# Reshaping a minibinder against a Nostoc PH domain-containing protein

The starting design is a 72-residue helical minibinder that rests its first two helices on a PH domain-containing protein from Nostoc sp.

Target: MSFNSFSDETKAYVLEGVALASDEKPCILSFVNLNHWCLITNERLIWTNYQEFNNLHYEAIETVDINKESLLRLGAYFKKQNQEINIKTESGENFIVNIGEAGGSVFALLSVLGWAVAKKKH

Starting binder: QSPFETLEQAAELLKSLPKKERKKHIKKKIEWILFYYGEDEAEEHLKKMKKVARAVDLSVKDFEKIEKEAKQ

The two are predicted to dock like this:
């Protein structure tokens, strides 16, 4: 999960695709494969979904939460199988982000993201 | 400025918030711990959260009240 705990090859690959600001630091990485990863920096959430490169600065995020449709669909399997989080932006957009990890990792990322968003709002 | 790389480091983001907001976010995290692990497995994670709450200037009494509320 810590970005610095990943191999130099993986870190270089992720950073090569991202134009980090000079004072922006990579913090947490969830890495499934070359086309599916999620990076948390001190300023934003960055992710891929096989089709496009996405990012959201914390200032633009209103809330992060579980996907309630996923909870209803998965039922008893939600705890072990859910890999999705919901992001609602201040402009009213909604994103479903597949972090590629299930279980406790989802709730850890929800906490980190929620705290980073809260910090920017105060 | 140090980046946050762990949950404990990310908790430092809460220190700059009003106490009411810090309590709200800690309570939400406790609710997720109880939901995911259940009461039997949650104890170890709640011990860690007690340390996190202390690190962001919440008293043991504050934490115990929040924990009790989250269990309802």
């Amino acid at each position: 999960m810590s970005f610095n705990s990943f191999s130099d090859e993986t870190k270089a690959y992720v950073l090569e695709g991202v134009a980090l600001a000079s004072d922006e630091k990579p913090c947490i990485l969830s890495f499934v494969n070359l086309n599916h990863w999620c990076l948390i920096t001190n300023e934003r959430l960055i992710w891929t979904n096989y089709q496009e490169f996405n990012n959201l600065h914390y200032e633009a995020i209103e809330t992060v939460d579980i996907n309630k449709e996923s909870l209803l669909r998965l039922g008893a399997y939600f705890k072990k199988q859910n890999q999705e989080i919901n992001i609602k932006t201040e402009s009213g957009e909604n994103f479903i982000v597949n972090i590629g990890e299930a279980g406790g990792s989802v709730f850890a990322l929800l906490s980190v993201l929620g705290w980073a968003v809260a910090k920017k709002k105060h | 400025q140090s980046p946050f790389e762990t949950l404990e480091q990310a908790a430092e983001l809460l220190k700059s918030l009003p106490k009411k907001e810090r309590k709200k976010h800690i309570k939400k995290k406790i609710e997720w711990i109880l939901f995911y692990y259940g009461e039997d497995e949650a104890e170890e994670h709640l011990k860690k959260m007690k340390k996190v709450a202390r690190a962001v200037d919440l008293s043991v009494k504050d934490f115990e009240k929040i924990e009790k509320e989250a269990k309802q």

Binder L7, A10, L13, L14 and H25 gather around target W115. Further along helix 2, binder K29 hydrogen-bonds to target S111, binder W32 meets target I66 and F107, and binder F35 and Y36 reach target K79.

Every structure and binding outcome here is computed, and none is measured. Each mutant is made from the current lead, initially the starting binder, and compared with it.

## 1. P3V+L7I+W32H

Binder P3 has no steady partner, L7 touches target S111 and W115, and W32 touches target I66 and F107. Does P3V+L7I+W32H make the binder stick better? No, predicted binding is worse, and the mutant is dropped.

V3 reaches target G104, I7 trades target S111 for A108, and H32 hydrogen-bonds to target D65 but leaves I66. The smaller ring may bury less nonpolar surface, though no mutation is isolated.

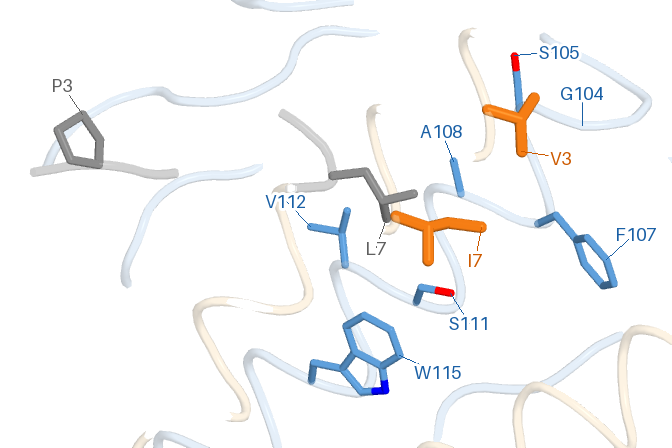
Binder L7I and P3V near target G104, A108 and W115, with old side chains gray, new ones orange and target residues blue. The close-ups each come from a single predicted structure, whose polar contacts are dashed; the discussion ignores those that don't recur across predictions.

## 2. L13M+S16A+Y36F

Binder L13 lies against target W115, A116 and K119, S16 grazes K119, and Y36 meets target K79. Does L13M+S16A+Y36F disrupt association? Yes, predicted association is badly disrupted.

No reliable pose emerges, so the contacts cannot show which mutation matters. The starting binder stays.

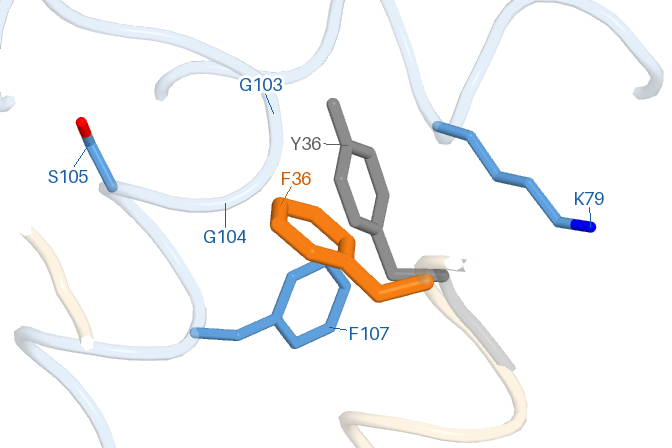
Binder Y36F near target K79 and F107, with the mutant laid onto the earlier pose.

## 3. K28R

Binder K28, in helix 2, has no lasting target contact. Is K28R tolerated without loss of affinity? No, predicted affinity falls sharply, and the mutation is not kept.

The mutant has no dependable placement. The positive charge is preserved, and the contacts do not explain the loss.

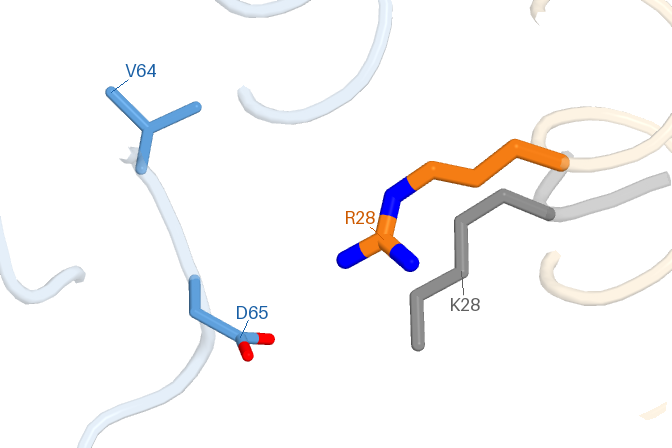
Binder K28R near target V64 and D65.

## 4. H25S

Binder H25 leans from helix 2 onto target W115 and A118. How does H25S alter recognition? Predicted recognition becomes far worse, so histidine stays.

The binding mode is uncertain. Serine is plausibly too short to cover the edge of target W115.

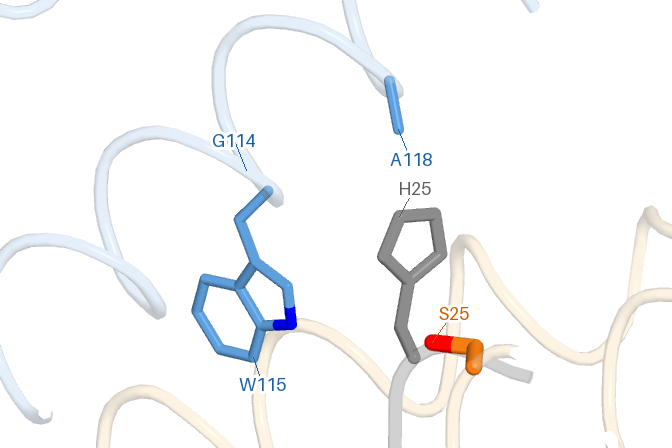
Binder H25S beside target W115 and A118.

## 5. T6I+H25Q+Y36F

Binder T6, in helix 1, has no steady partner, H25 touches target W115 and A118, and Y36 touches target K79. Is binding lower or higher after T6I+H25Q+Y36F? It is predicted to be higher, and this mutant becomes the current lead.

I6 reaches target A108, Q25 keeps target W115, and F36 adds target F78. Extra nonpolar contact at both positions 6 and 36 may help. The credit belongs to the set, particularly since Y36F also appears in unsuccessful mutant 2.

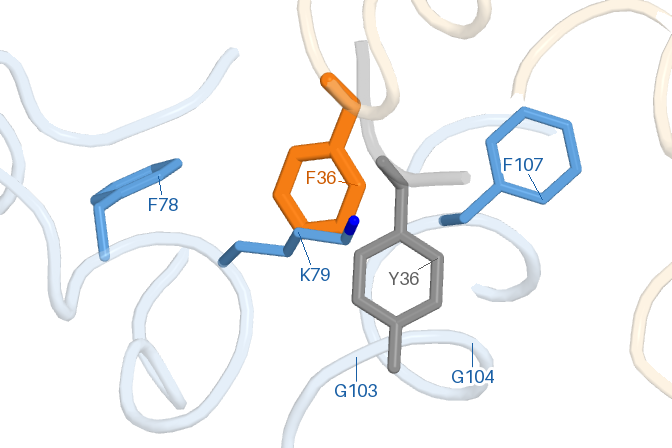
Binder Y36F beside target F78 and K79.

## 6. Q25M

Binder Q25 rests against target W115. Does Q25M improve the hold on the target? No, predicted binding is much weaker, and glutamine stays.

No convincing complex forms in the prediction. Histidine and glutamine both serve here while serine and methionine fare badly, suggesting that the site needs both reach and polarity.

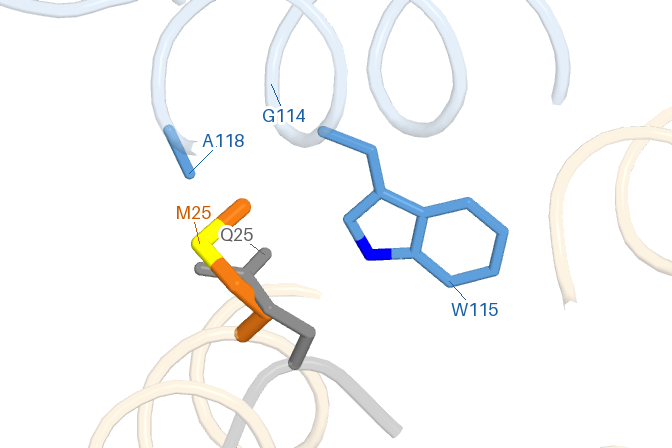
Binder Q25M beside target W115 and A118.

## 7. F4K+L7A+L17M

Binder F4 touches target F107, L7 spans target F107, A108, S111 and W115, and loop residue L17 meets target A118, K119 and H122. Does F4K+L7A+L17M disrupt association? Yes, severely in the prediction, so the current lead stands.

The pose is unresolved. Adding a charge beside target F107 and shortening a well-surrounded leucine could both undermine hydrophobic packing, but their effects cannot be separated.

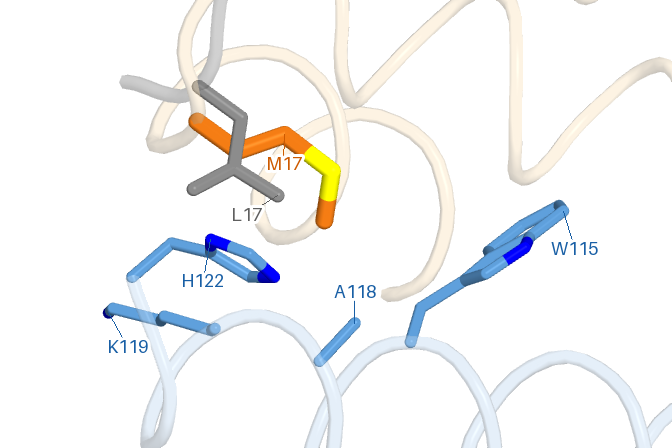
Binder L17M near target A118, K119 and H122.

## 8. L14M

Binder L14, in helix 1, touches target W115. Is L14M tolerated? No, much of the predicted affinity is lost, and leucine stays.

M14 still touches W115, but binder K29 loses its hydrogen bond to target S111, and binder L17 leaves target K119. Although binder F36 gains target V106 and L110, branched leucine may seat the helices better than flexible methionine.

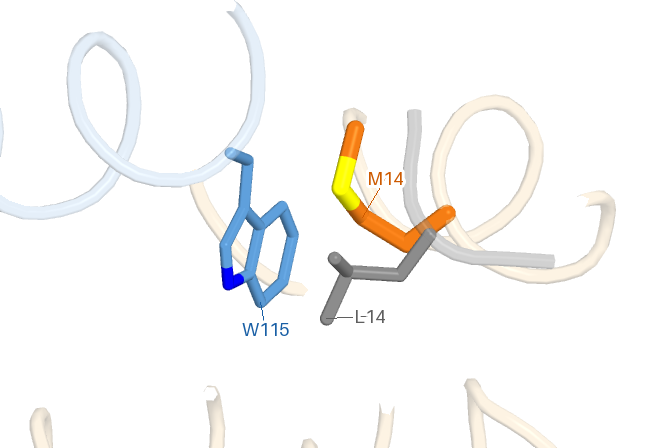
Binder L14M against target W115.

## 9. A10I+Q25M+F36R

Binder A10 nestles against target V112 and W115, Q25 touches W115, and F36 meets target F78 and K79. How does A10I+Q25M+F36R alter recognition? It is predicted to worsen greatly, and the set is discarded.

No trustworthy pose results. Q25M already does this alone, so crowding by I10 or repulsion between R36 and target K79 are only possibilities.

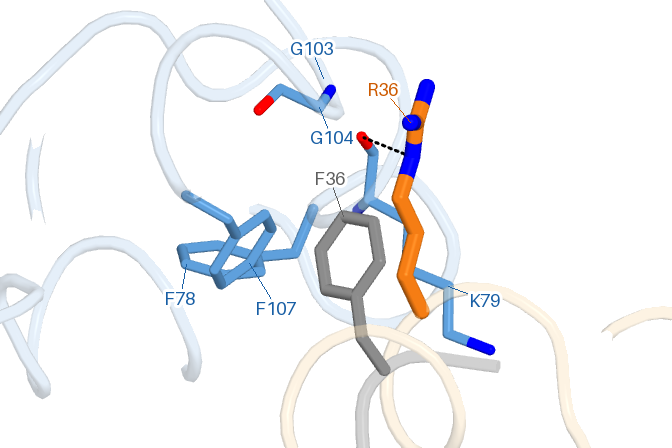
Binder F36R near target F78 and K79.

## 10. E21R+I26T+F36Y

In binder helix 2, E21 touches target H122, I26 brushes target W115, and F36 meets target F78 and K79. Is binding lower or higher after E21R+I26T+F36Y? Predicted binding is far lower, leaving the current lead in place.

Without a settled pose, the cause is unclear. The set reverses a charge, puts a polar residue into the helix and restores a hydroxyl that the starting binder accommodates.

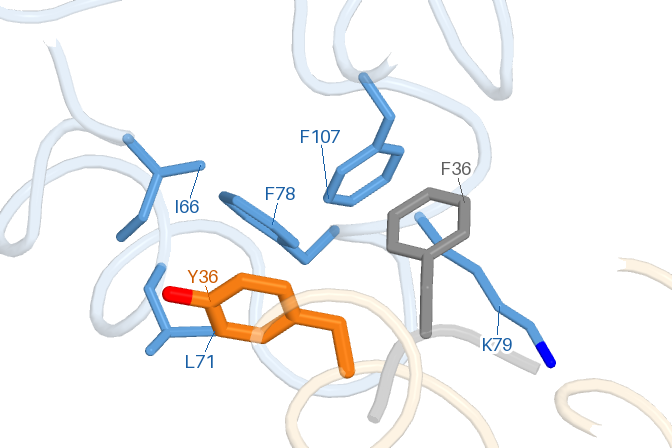
Binder F36Y near target I66, F78 and K79.

## 11. L13E

Binder L13 covers target W115 and A116. Does L13E make the binder stick better? No, it is expected to bind far worse, so leucine remains.

The mutant cannot be placed reliably. Burying a carboxylate on this nonpolar patch probably costs more than nearby target K119 could repay.

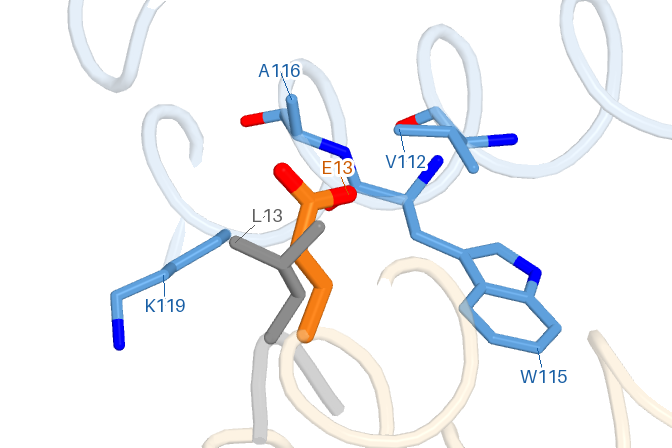
Binder L13E near target W115, A116 and K119, with the mutant laid onto the earlier pose.

## 12. K29G

Binder K29 touches target F107 and hydrogen-bonds to target S111. Does K29G disrupt association? No, predicted association improves, and this mutant becomes the current lead.

G29 only skims F107, and binder A10 loses target V112. However, binder F35 gains target I66 and F78, and binder E21 gains target A118. Removing the long lysine may let helix 2 settle closer, outweighing the lost hydrogen bond.

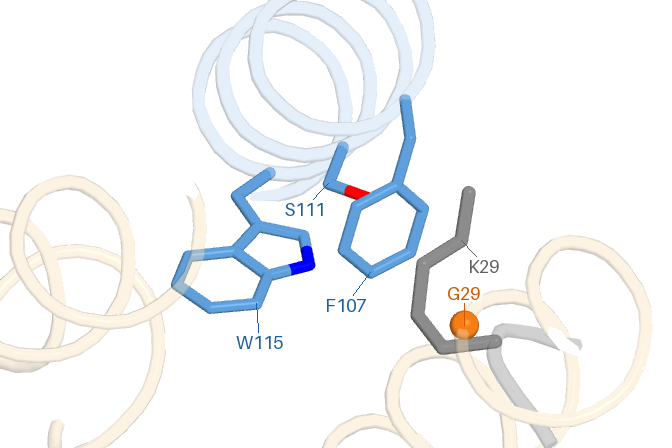
Binder K29G facing target F107 and S111.

## 13. K28R

Binder K28 still lacks a steady partner. Is K28R tolerated in the current lead? Yes, predicted affinity is about unchanged, and the mutation is not carried forward.

R28 hydrogen-bonds to the backbone of target V64, perhaps gaining only what it pays to shed water. The contrast with mutant 3 shows how a mutation's effect depends on the surrounding design.

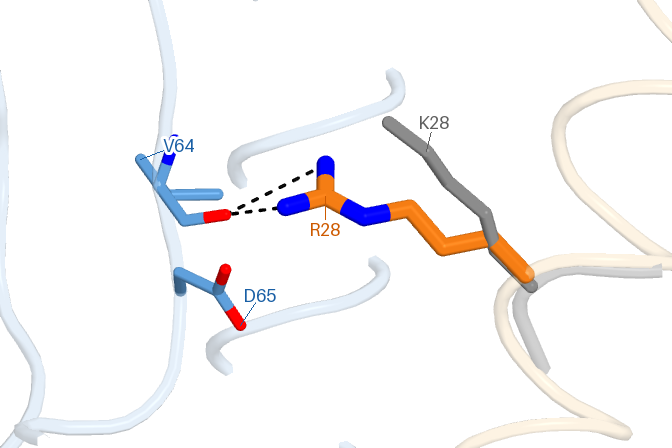
Binder K28R near target V64 and D65.

## 14. K28R+G29S+W32Y

Binder K28 has no regular contact, G29 skims target F107, and W32 lies among target D65, I66, F107 and L110. How does K28R+G29S+W32Y alter recognition? Predicted recognition improves, making this mutant the current lead.

R28 hydrogen-bonds to the backbones of target V64 and L110. S29 restores a bond to target S111 without lysine's bulk. Y32 bonds to target D65 while its ring stays against F107 and L110. These polar contacts plausibly work together, since K28R alone changes little.

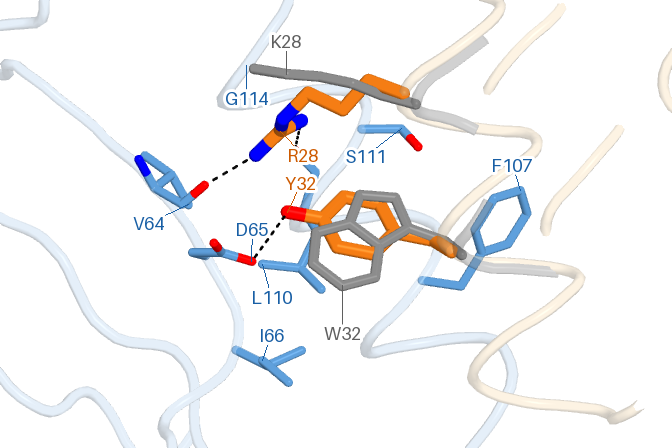
Binder W32Y and K28R among target V64, D65, F107 and L110.

## 15. L14F+E21A+F36M

Binder L14 touches target W115, E21 touches target H122, and F36 sits among target I66, F78, K79, V106 and L110. Is binding lower or higher after L14F+E21A+F36M? It is predicted to be much lower, and the set is rejected.

M36 retains only target K79, and A21 has no stable partner. F14 spreads over target W115, A116 and K119, while binder L7, A10 and L13 all lose W115. Both a displaced helix 1 and poorer filling at position 36 could contribute.

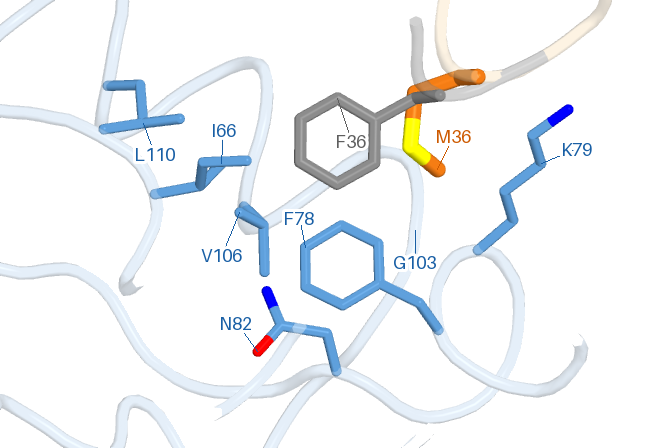
Binder F36M near target I66, F78, K79, V106 and L110.

## 16. E5A+L13M+L14M

Binder E5 has no steady partner, L13 touches target W115 and A116, and L14 touches W115. Does E5A+L13M+L14M make the binder stick better? No, predicted binding is far worse, and the current lead stays.

A5 remains uninvolved, and both methionines keep their neighbours, with M13 adding target K119. Farther away, target K79 loses its hydrogen bond to the backbone of binder Y37 and its salt bridge to binder E41. As with L14M alone, the losses appear elsewhere, suggesting a shifted fit.

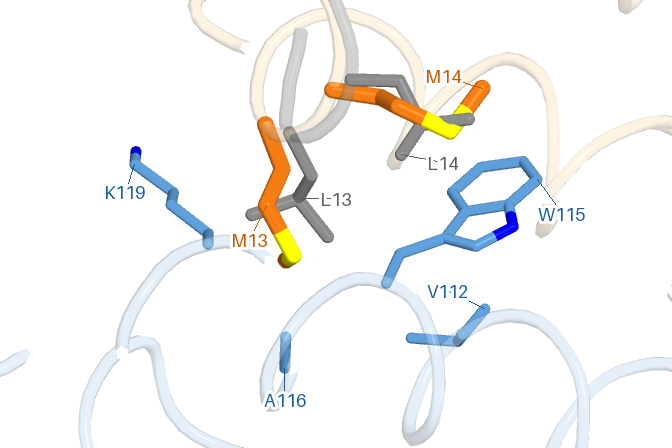
Binder L13M and L14M near target W115, A116 and K119.

## The final design and what the target wants

Mutant 14 is the best design overall. It carries T6I+H25Q+K28R+K29S+W32Y+Y36F relative to the start, with far better predicted binding and a confidently modelled interface.

Final binder: QSPFEILEQAAELLKSLPKKERKKQIKRSIEYILFFYGEDEAEEHLKKMKKVARAVDLSVKDFEKIEKEAKQ

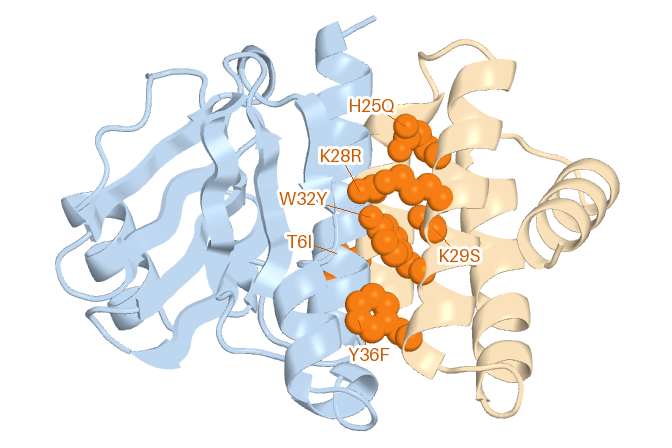
The final complex, with the target pale blue, the binder pale orange and side chains that differ from the start shown as orange spheres.

The predictions favor a close nonpolar fit along the target helix bearing F107 and W115. Binder F4, L7, A10, L13, L14 and L17 supply it, with the clearest evidence for leucine at 13 and 14. Binder position 25 appears to need a polar side chain that reaches target W115, such as glutamine or histidine.

In the middle of helix 2, they favor a small residue at binder position 29. Serine there works in combination with R28 and Y32, forming hydrogen bonds to target S111, the backbones of V64 and L110, and D65. Beyond these, aromatic binder F35 and F36 cover the patch around target I66 and F78, while binder E41 and the Y37 backbone hold target K79.

The predictions argue against glutamate at binder position 13, methionine at 14, serine or methionine at 25, and a long lysine at 29. Replacing F36 also looks risky, although those replacements all come with other mutations.